An arginine on one helix of Mini-ribonuclease 3, from Bacillota, was the most distinctive residue of the site explored here. The starting 75-residue minibinder met it in three ways: with a salt bridge, a backbone hydrogen bond and an aromatic ring. All structures and binding outcomes below came from computer prediction, and none was measured.

Target: MEQNQAPLCDRGQIQMLAYAYMGDALYDAFVRDRLIRRHPGETAHQLHLRAVRVVRCGAQAKTALGILDSLTPQERDIFRRGRNAKSPTVPKNADVGEYRLATGFEALLGYLHLHGNGERLQEILALCEAQGWEDE

Starting binder: SKELIKIYLKLIKKLKKYVKDYPKIFGKEDIEILKALKKQAKNIKTEEDMEDFEEWFNNQYEFMESAIDIYKENQ

The two are predicted to dock like this:
Amino acid sequence: MEQNQAPLCDRGQIQMLAYAYMGDALYDAFVRDRLIRRHPGETAHQLHLRAVRVVRCGAQAKTALGILDSLTPQERDIFRRGRNAKSPTVPKNADVGEYRLATGFEALLGYLHLHGNGERLQEILALCEAQGWEDE
Amino acid sequence: SKELIKIYLKLIKKLKKYVKDYPKIFGKEDIEILKALKKQAKNIKTEEDMEDFEEWFNNQYEFMESAIDIYKENQ
Repeated sequence: MEQNQAPLCDRGQIQMLAYAYMGDALYDAFVRDRLIRRHPGETAHQLHLRAVRVVRCGAQAKTALGILDSLTPQERDIFRRGRNAKSPTVPKNADVGEYRLATGFEALLGYLHLHGNGERLQEILALCEAQGWEDE
Repeated sequence: SKELIKIYLKLIKKLKKYVKDYPKIFGKEDIEILKALKKQAKNIKTEEDMEDFEEWFNNQYEFMESAIDIYKENQ
């Protein structure tokens, strides 16, 4: 199967929330891969419960703010633009700050992927894991 | 009321100080939002205008306070 790594270099109009849409999936996949490898004997249900703790908005918000010093100024700009994007809805009972920070975090990940910066994306994901996850 | 708007303008000044004090969290994009909120506050004429402003202002206020709290906890 051919690997599609072509950058999205001439799209100009991709919305920050579309980047976050992609970043949500990228982070979820990364987290699942890491948790399966750490806990090879666990059931899918047990792994799901761990993953929820890592990918929930509050955990993503802490991770995003924990890696700020490792981001370039351009990457911080993308993060700020993503968290300032207007969302049609904020989930009921969600902390607004956590939700917006998580959205900015996901937008950064999606941006790096869609613009062909896969090597940098993997560096950032490794930094996120190194922060320590509250999966237990 | 006119007194309530004055309170919001003072709070917007406080939020602008946060951008200065936390340049790793906040930047130009946040200043642009705060300028827009200030403009909206000065143009409030109806009860509906006040409700629209308060919804946007409270969202921004809660966001900036929460972001600072999380950032400081990570330090």

That arginine was the target's Arg83. The binder's second helix faced it and its neighbours Arg80, Arg81 and Asn84. The third helix ran past the target's Arg100 and Leu101 towards Leu65 and Leu68. Each design was made from, and compared with, the best one so far, called the parent.

## Design 1: D30F and I33M

In the binder's second helix, Asp30 formed a salt bridge with the target's Arg83 and a hydrogen bond to Asn84, while Ile33 rested against Asn84. Predicted affinity after D30F and I33M was greatly reduced. The variant could not be placed reliably on the target. Phenylalanine cannot supply aspartate's charge, a plausible cause, though methionine may have contributed.

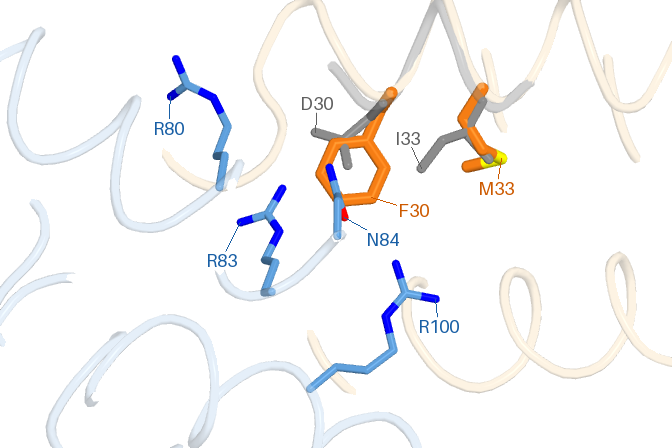
D30F and I33M laid onto the parent's pose near the target's Arg80, Arg83, Asn84 and Arg100, with old side chains gray, new ones orange and target residues blue. These views use one predicted model apiece and draw its polar contacts as dashes; the text follows the consensus of the predictions, so the two can differ.

## Design 2: K42E, F63N and D69E

Phe63, in the binder's third helix, lay against the target's Arg83, Gly97, Arg100 and Leu101. The binder's Lys42 and Asp69 had no lasting target contacts. In this variant, the modelled bond with the target was far weaker than in the parent, and no dependable pose emerged. Losing the ring was the likeliest cause, although the replacements were not separated.

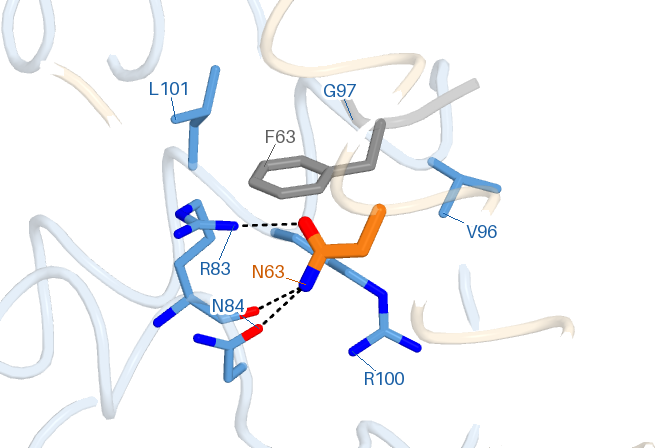
F63N beside the target's Arg83, Gly97, Arg100 and Leu101.

## Design 3: W56E and Y71W

Both replacements were in the binder's third helix, where Trp56 only grazed the target's Lys86 and Tyr71 leaned on Leu68. The computed verdict was improved binding, and this became the parent. Glu56 formed a salt bridge with Lys86, and the broader ring of Trp71 covered the target's Leu65 as well as Leu68. Either the charge pairing or the extra hydrophobic cover could have helped.

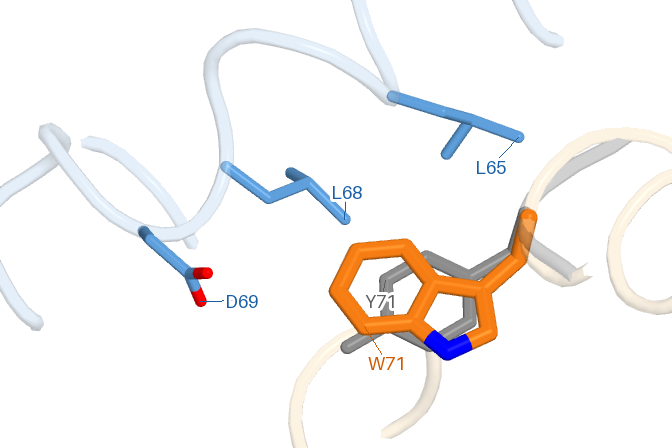
Y71W beside the target's Leu65, Leu68 and Asp69.

## Design 4: I70V

The binder's Ile70, in the third helix, sat against the target's Ala61, Lys62 and Leu65. Predicted affinity after I70V fell sharply. Valine kept Lys62 and Leu65 but no longer reached Ala61, and the binder's Trp71 lost Leu68. Removing a single carbon apparently loosened the fit at this end of the helix.

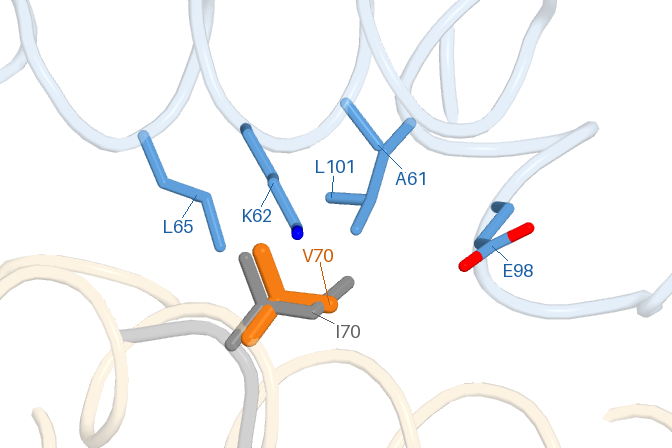
I70V beside the target's Ala61, Lys62 and Leu65.

## Design 5: I33V

The same shortening was applied to the binder's Ile33, which touched the target's Asn84. In the I33V variant, the bond with the target was predicted to be stronger than in the parent, and the replacement was kept. Valine still touched Asn84, so the contacts did not explain the gain. A compact side chain may simply have fitted more comfortably.

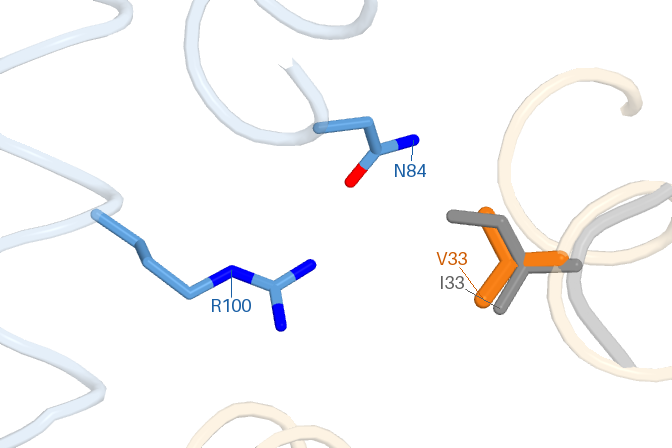
I33V beside the target's Asn84 and Arg100.

## Design 6: F63N

This time F63N came alone, replacing the binder ring that lay against the target's Arg83, Gly97, Arg100 and Leu101. The modelled verdict was reduced binding.

Asn63 hydrogen-bonded to Arg83 and Asn84 and still touched Arg100, but left Gly97 and Leu101. The binder's Asn59 and Gln60 lost their hydrogen bonds to Arg100. Elsewhere, the binder's Phe26 met Arg83, Gln60 bonded to Asn84 and Glu62 touched Val96. These additions evidently did not compensate. Glycine leaves room on a helix surface, and a flat ring probably filled that space better than a small amide.

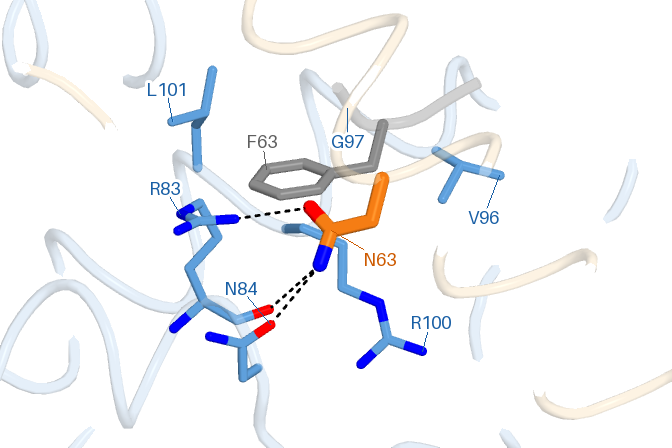
F63N among the target's Arg83, Asn84, Gly97, Arg100 and Leu101.

## Design 7: I70F

In the current parent, the binder's Ile70 touched the target's Lys62 and Leu65. Affinity after I70F was predicted to be much lower. Phenylalanine retained Leu65 but exchanged Lys62 for the target's Glu98. With both a smaller and a larger hydrophobic residue faring badly, this position seemed to depend on shape.

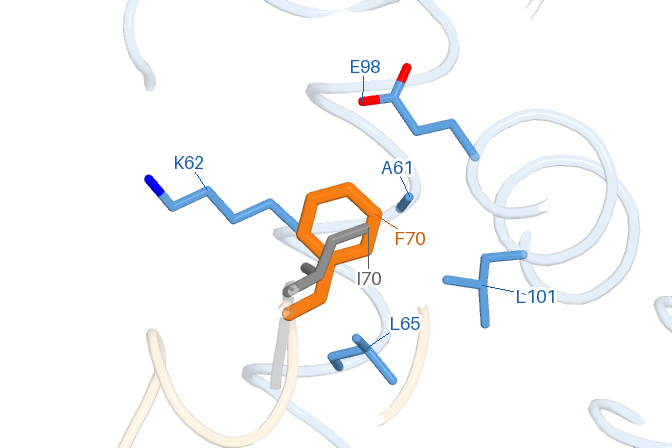
I70F beside the target's Lys62, Leu65 and Glu98.

## Design 8: D30G and N74G

The binder's Asp30 held the target's Arg83 and Asn84, while Asn74, at the end of the third helix, hydrogen-bonded to the backbone of the target's Lys62. In the double variant, the computed bond was far weaker than in the parent, with no trustworthy placement. Glycine removes those side-chain interactions and also tends to destabilize helices, so either effect could have been responsible.

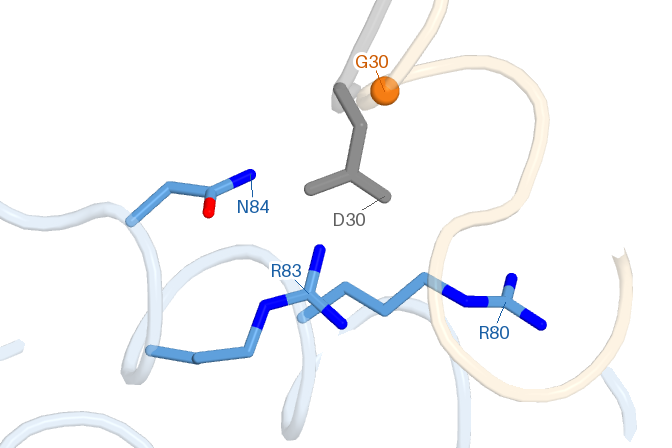
D30G beside the target's Arg80, Arg83 and Asn84.

## Design 9: I25L, E73S and N74L

Ile25, in the loop between the binder's first two helices, made backbone hydrogen bonds to the target's Arg80 and Arg83. The binder's Glu73 had no regular partner, and Asn74 bonded to the backbone of the target's Lys62. The predicted verdict was improved binding, making this the new parent.

Leu25 kept the bond to Arg83, though not to Arg80, and Ser73 remained uninvolved. Both Leu25 and Leu74 now touched the target's Leu65, joining the binder's Ile70 and Trp71. Enclosing that leucine probably outweighed the lost hydrogen bonds, although no single replacement could be credited.

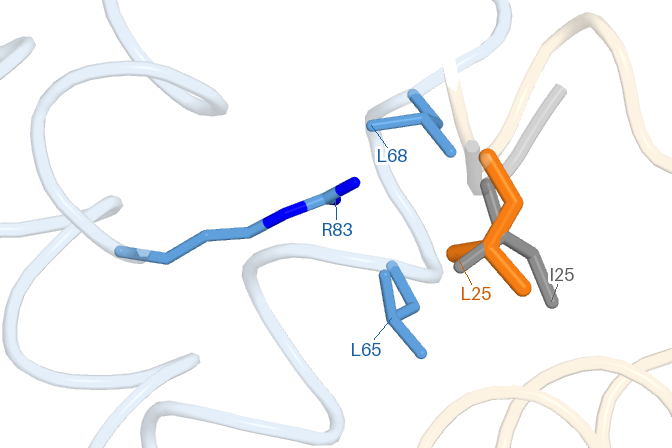
I25L beside the target's Leu65, Leu68 and Arg83.

## Design 10: E3K and D69S

Neither the binder's Glu3, in the first helix, nor its Asp69, in the third, engaged the target consistently. Predicted affinity after E3K and D69S was essentially unchanged, and the parent stayed. The new residues found no partners either, which probably explained why the shift in charge mattered so little.

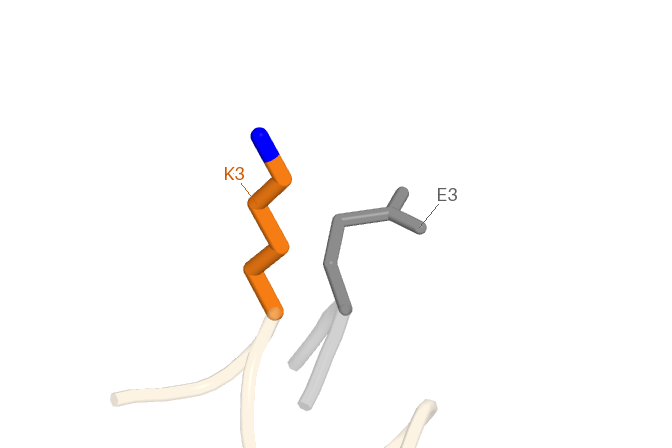
E3K, with no target residue near enough to draw.

## Design 11: L4E

Leu4, in the binder's first helix, had no persistent target contact. In the L4E variant, the modelled bond was about as strong as in the parent, which was retained. Glu4 also stayed clear of the target, so its charge presumably had little to act on.

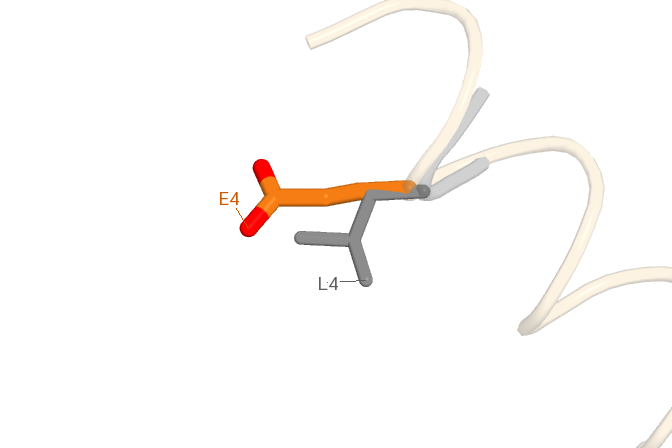
L4E, with no target residue within drawing range.

## Design 12: L25E, F26M and I70L

The binder's Leu25 touched the target's Leu65 and bonded through its backbone to Arg83. Its loop neighbour Phe26 brushed Arg80 and Arg83, and Ile70 met Lys62 and Leu65. The computed verdict was greatly reduced binding, and no reliable pose was found. A charge beside Leu65 and different branching at position 70 could each have disturbed the hydrophobic cluster, and an effect of Met26 could not be excluded.

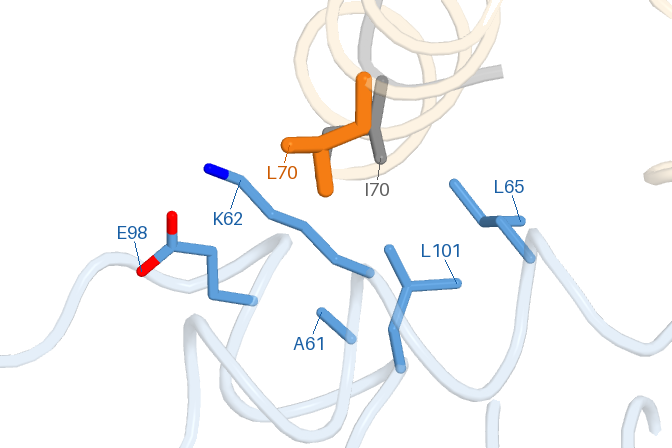
I70L beside the target's Ala61, Lys62 and Leu65.

## Design 13: K17Q

The binder's Lys17, in the first helix, had no stable partner on the target. Predicted affinity after K17Q was about the same, so the replacement was not adopted. Glutamine gained no contact, consistent with this helix lying away from the interface.

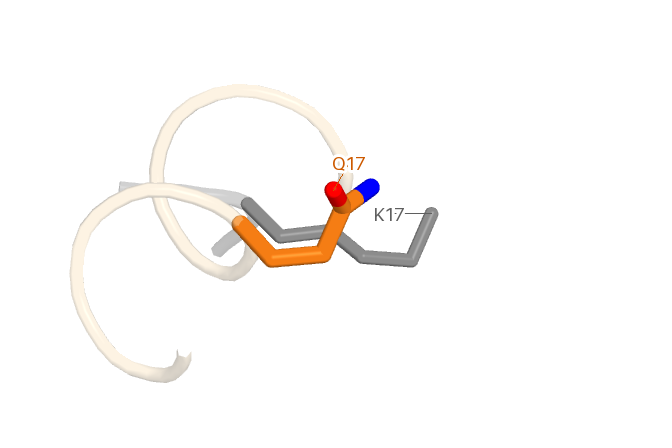
K17Q, with no target residue close enough to show.

## Design 14: L25I and F63N

The binder's Leu25 touched the target's Leu65 and bonded to Arg83, while Phe63 occupied its place over Arg83, Gly97, Arg100 and Leu101. In this variant, the predicted bond was much weaker than in the parent.

Ile25 kept the backbone bond but lost Leu65. Asn63 bonded to Arg83 and touched Arg100, while the binder's Gln60 lost its bond to Arg100. New contacts from the binder's Phe26 to Arg83 and Ser66 to Gly97 did not make up the difference. The drop exceeded that of F63N alone, perhaps because both hydrophobic patches suffered, though the parents also differed.

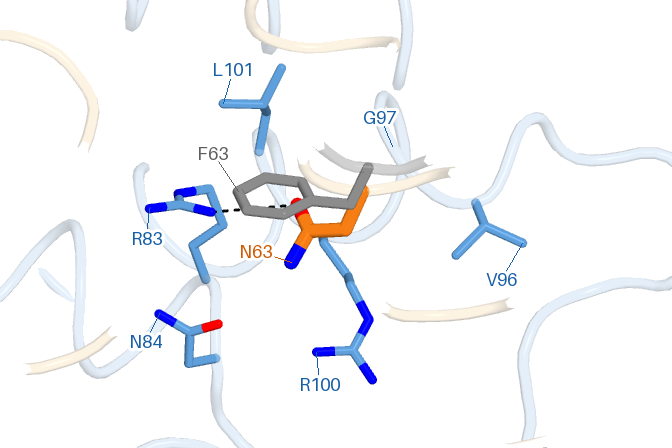
F63N facing the target's Arg83, Gly97, Arg100 and Leu101.

## Design 15: E3K, E32D and I44V

The binder's Glu3 in the first helix, Glu32 in the second and Ile44 in the following loop all lacked lasting target contacts. The modelled verdict was roughly unchanged binding, and the parent stood. The new residues likewise stayed out of the interface, the probable reason they were tolerated.

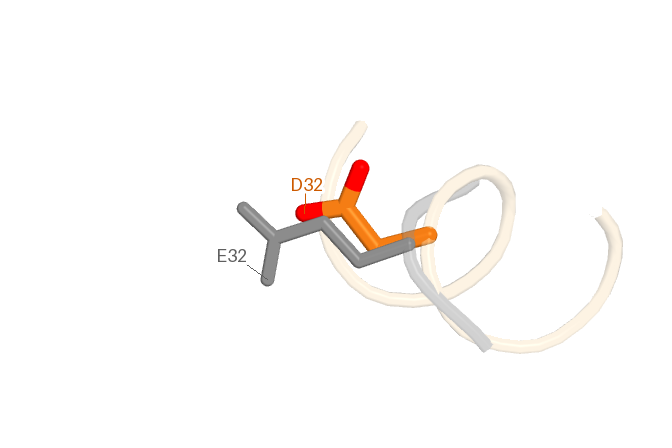
E32D, with no target residue near enough to appear.

## Design 16: L25Y, F63L and L74E

The binder's Leu25 and Leu74 flanked the target's Leu65, and Phe63 covered the patch around Gly97. Computed affinity after these replacements was far lower, and the binding pose was uncertain. The design put extra bulk and a charge beside Leu65 while removing the central ring. Any of these could have hurt, so it did not settle whether leucine alone could serve at position 63.

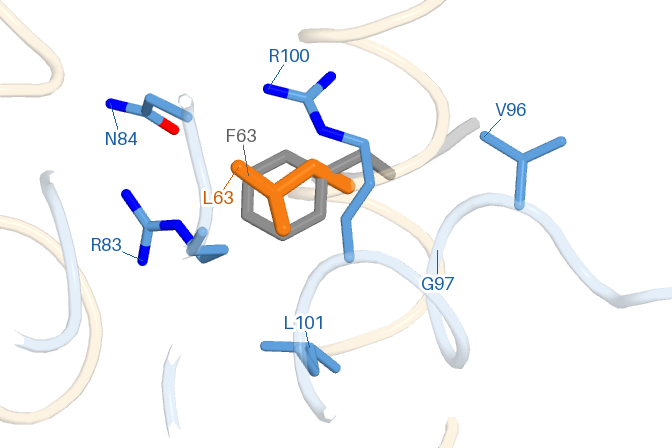
F63L beside the target's Arg83, Gly97, Arg100 and Leu101.

## Design 17: F26L

The binder's loop residue Phe26 made only glancing contact with the target's Arg80 and Arg83. In the F26L variant, the predicted bond was about as strong as in the parent, which was kept. Leucine skimmed the same arginines, and the binder's Ile70 lost its contact with Lys62 at no evident cost. An aromatic ring seemed unnecessary at position 26.

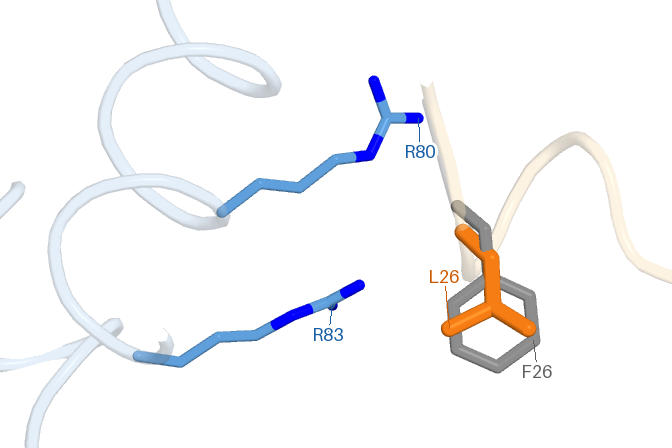
F26L beside the target's Arg80 and Arg83.

## Design 18: K24Q, F26E and D30Y

The binder's loop residue Lys24 lay against the target's Asp69, formed a salt bridge with it and made a backbone hydrogen bond to Arg80. Phe26 skimmed the target's Arg80 and Arg83, and Asp30 held Arg83 and Asn84. The predicted verdict was severely reduced binding, with no credible pose. Removing the charges behind both salt bridges was a likely cause, though Glu26 may also have unsettled the loop.

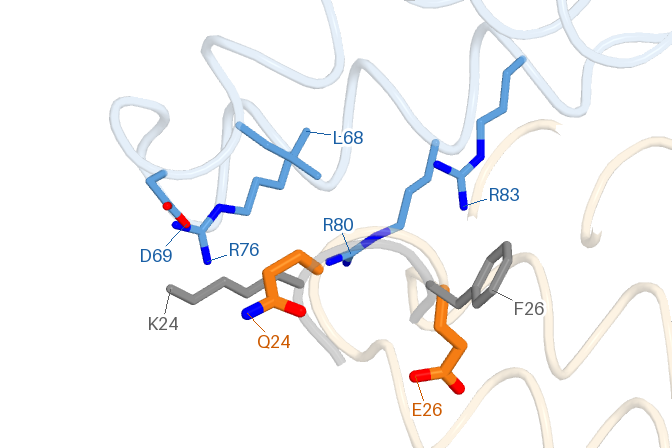
K24Q and F26E laid onto the parent's pose near the target's Asp69, Arg80 and Arg83.

## The overall best design

Design 9 was the best, carrying I25L, I33V, W56E, Y71W, E73S and N74L. It was predicted to bind far better than the starting binder, with a confidently modelled interface.

Final binder: SKELIKIYLKLIKKLKKYVKDYPKLFGKEDIEVLKALKKQAKNIKTEEDMEDFEEEFNNQYEFMESAIDIWKSLQ

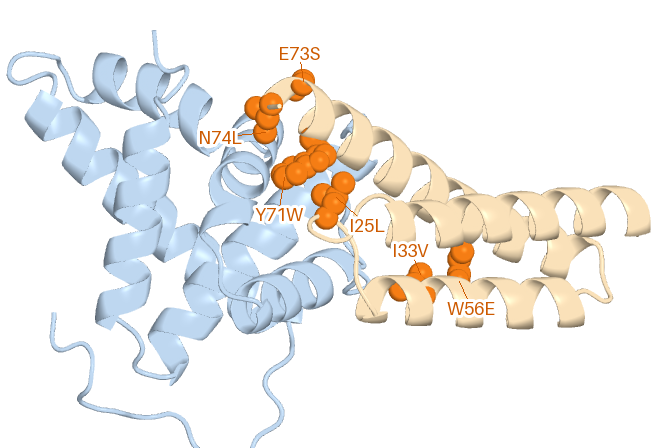
The whole final complex, with the target pale blue, the binder pale orange and side chains that differ from the start as orange spheres.

## What this target wants

The predictions favored two hydrophobic anchors. One was the binder's Phe63, over the target's Gly97 and Leu101 and against Arg83 and Arg100. The other was the binder's Leu25, Ile70, Trp71 and Leu74, gathered around the target's Leu65. Fit mattered as well as hydrophobicity: isoleucine was preferred at position 70 and the smaller valine at position 33.

Around these anchors, the best model paired the binder's Asp30 with the target's Arg83 and Asn84, Glu29 with Arg80, and Lys24 with Asp69. The binder's Asn59 and Gln60 hydrogen-bonded to the target's Arg100. Glu56 arrived in an improved design, but its salt bridge to the target's Lys86 was absent from the final model.

The predictions argued against asparagine at binder position 63 and against valine or phenylalanine at position 70. They also discouraged removing Asp30 or placing acidic residues beside the target's Leu65, although those changes were only tried alongside others. The tested replacements in the binder's first helix left predicted binding about where it was.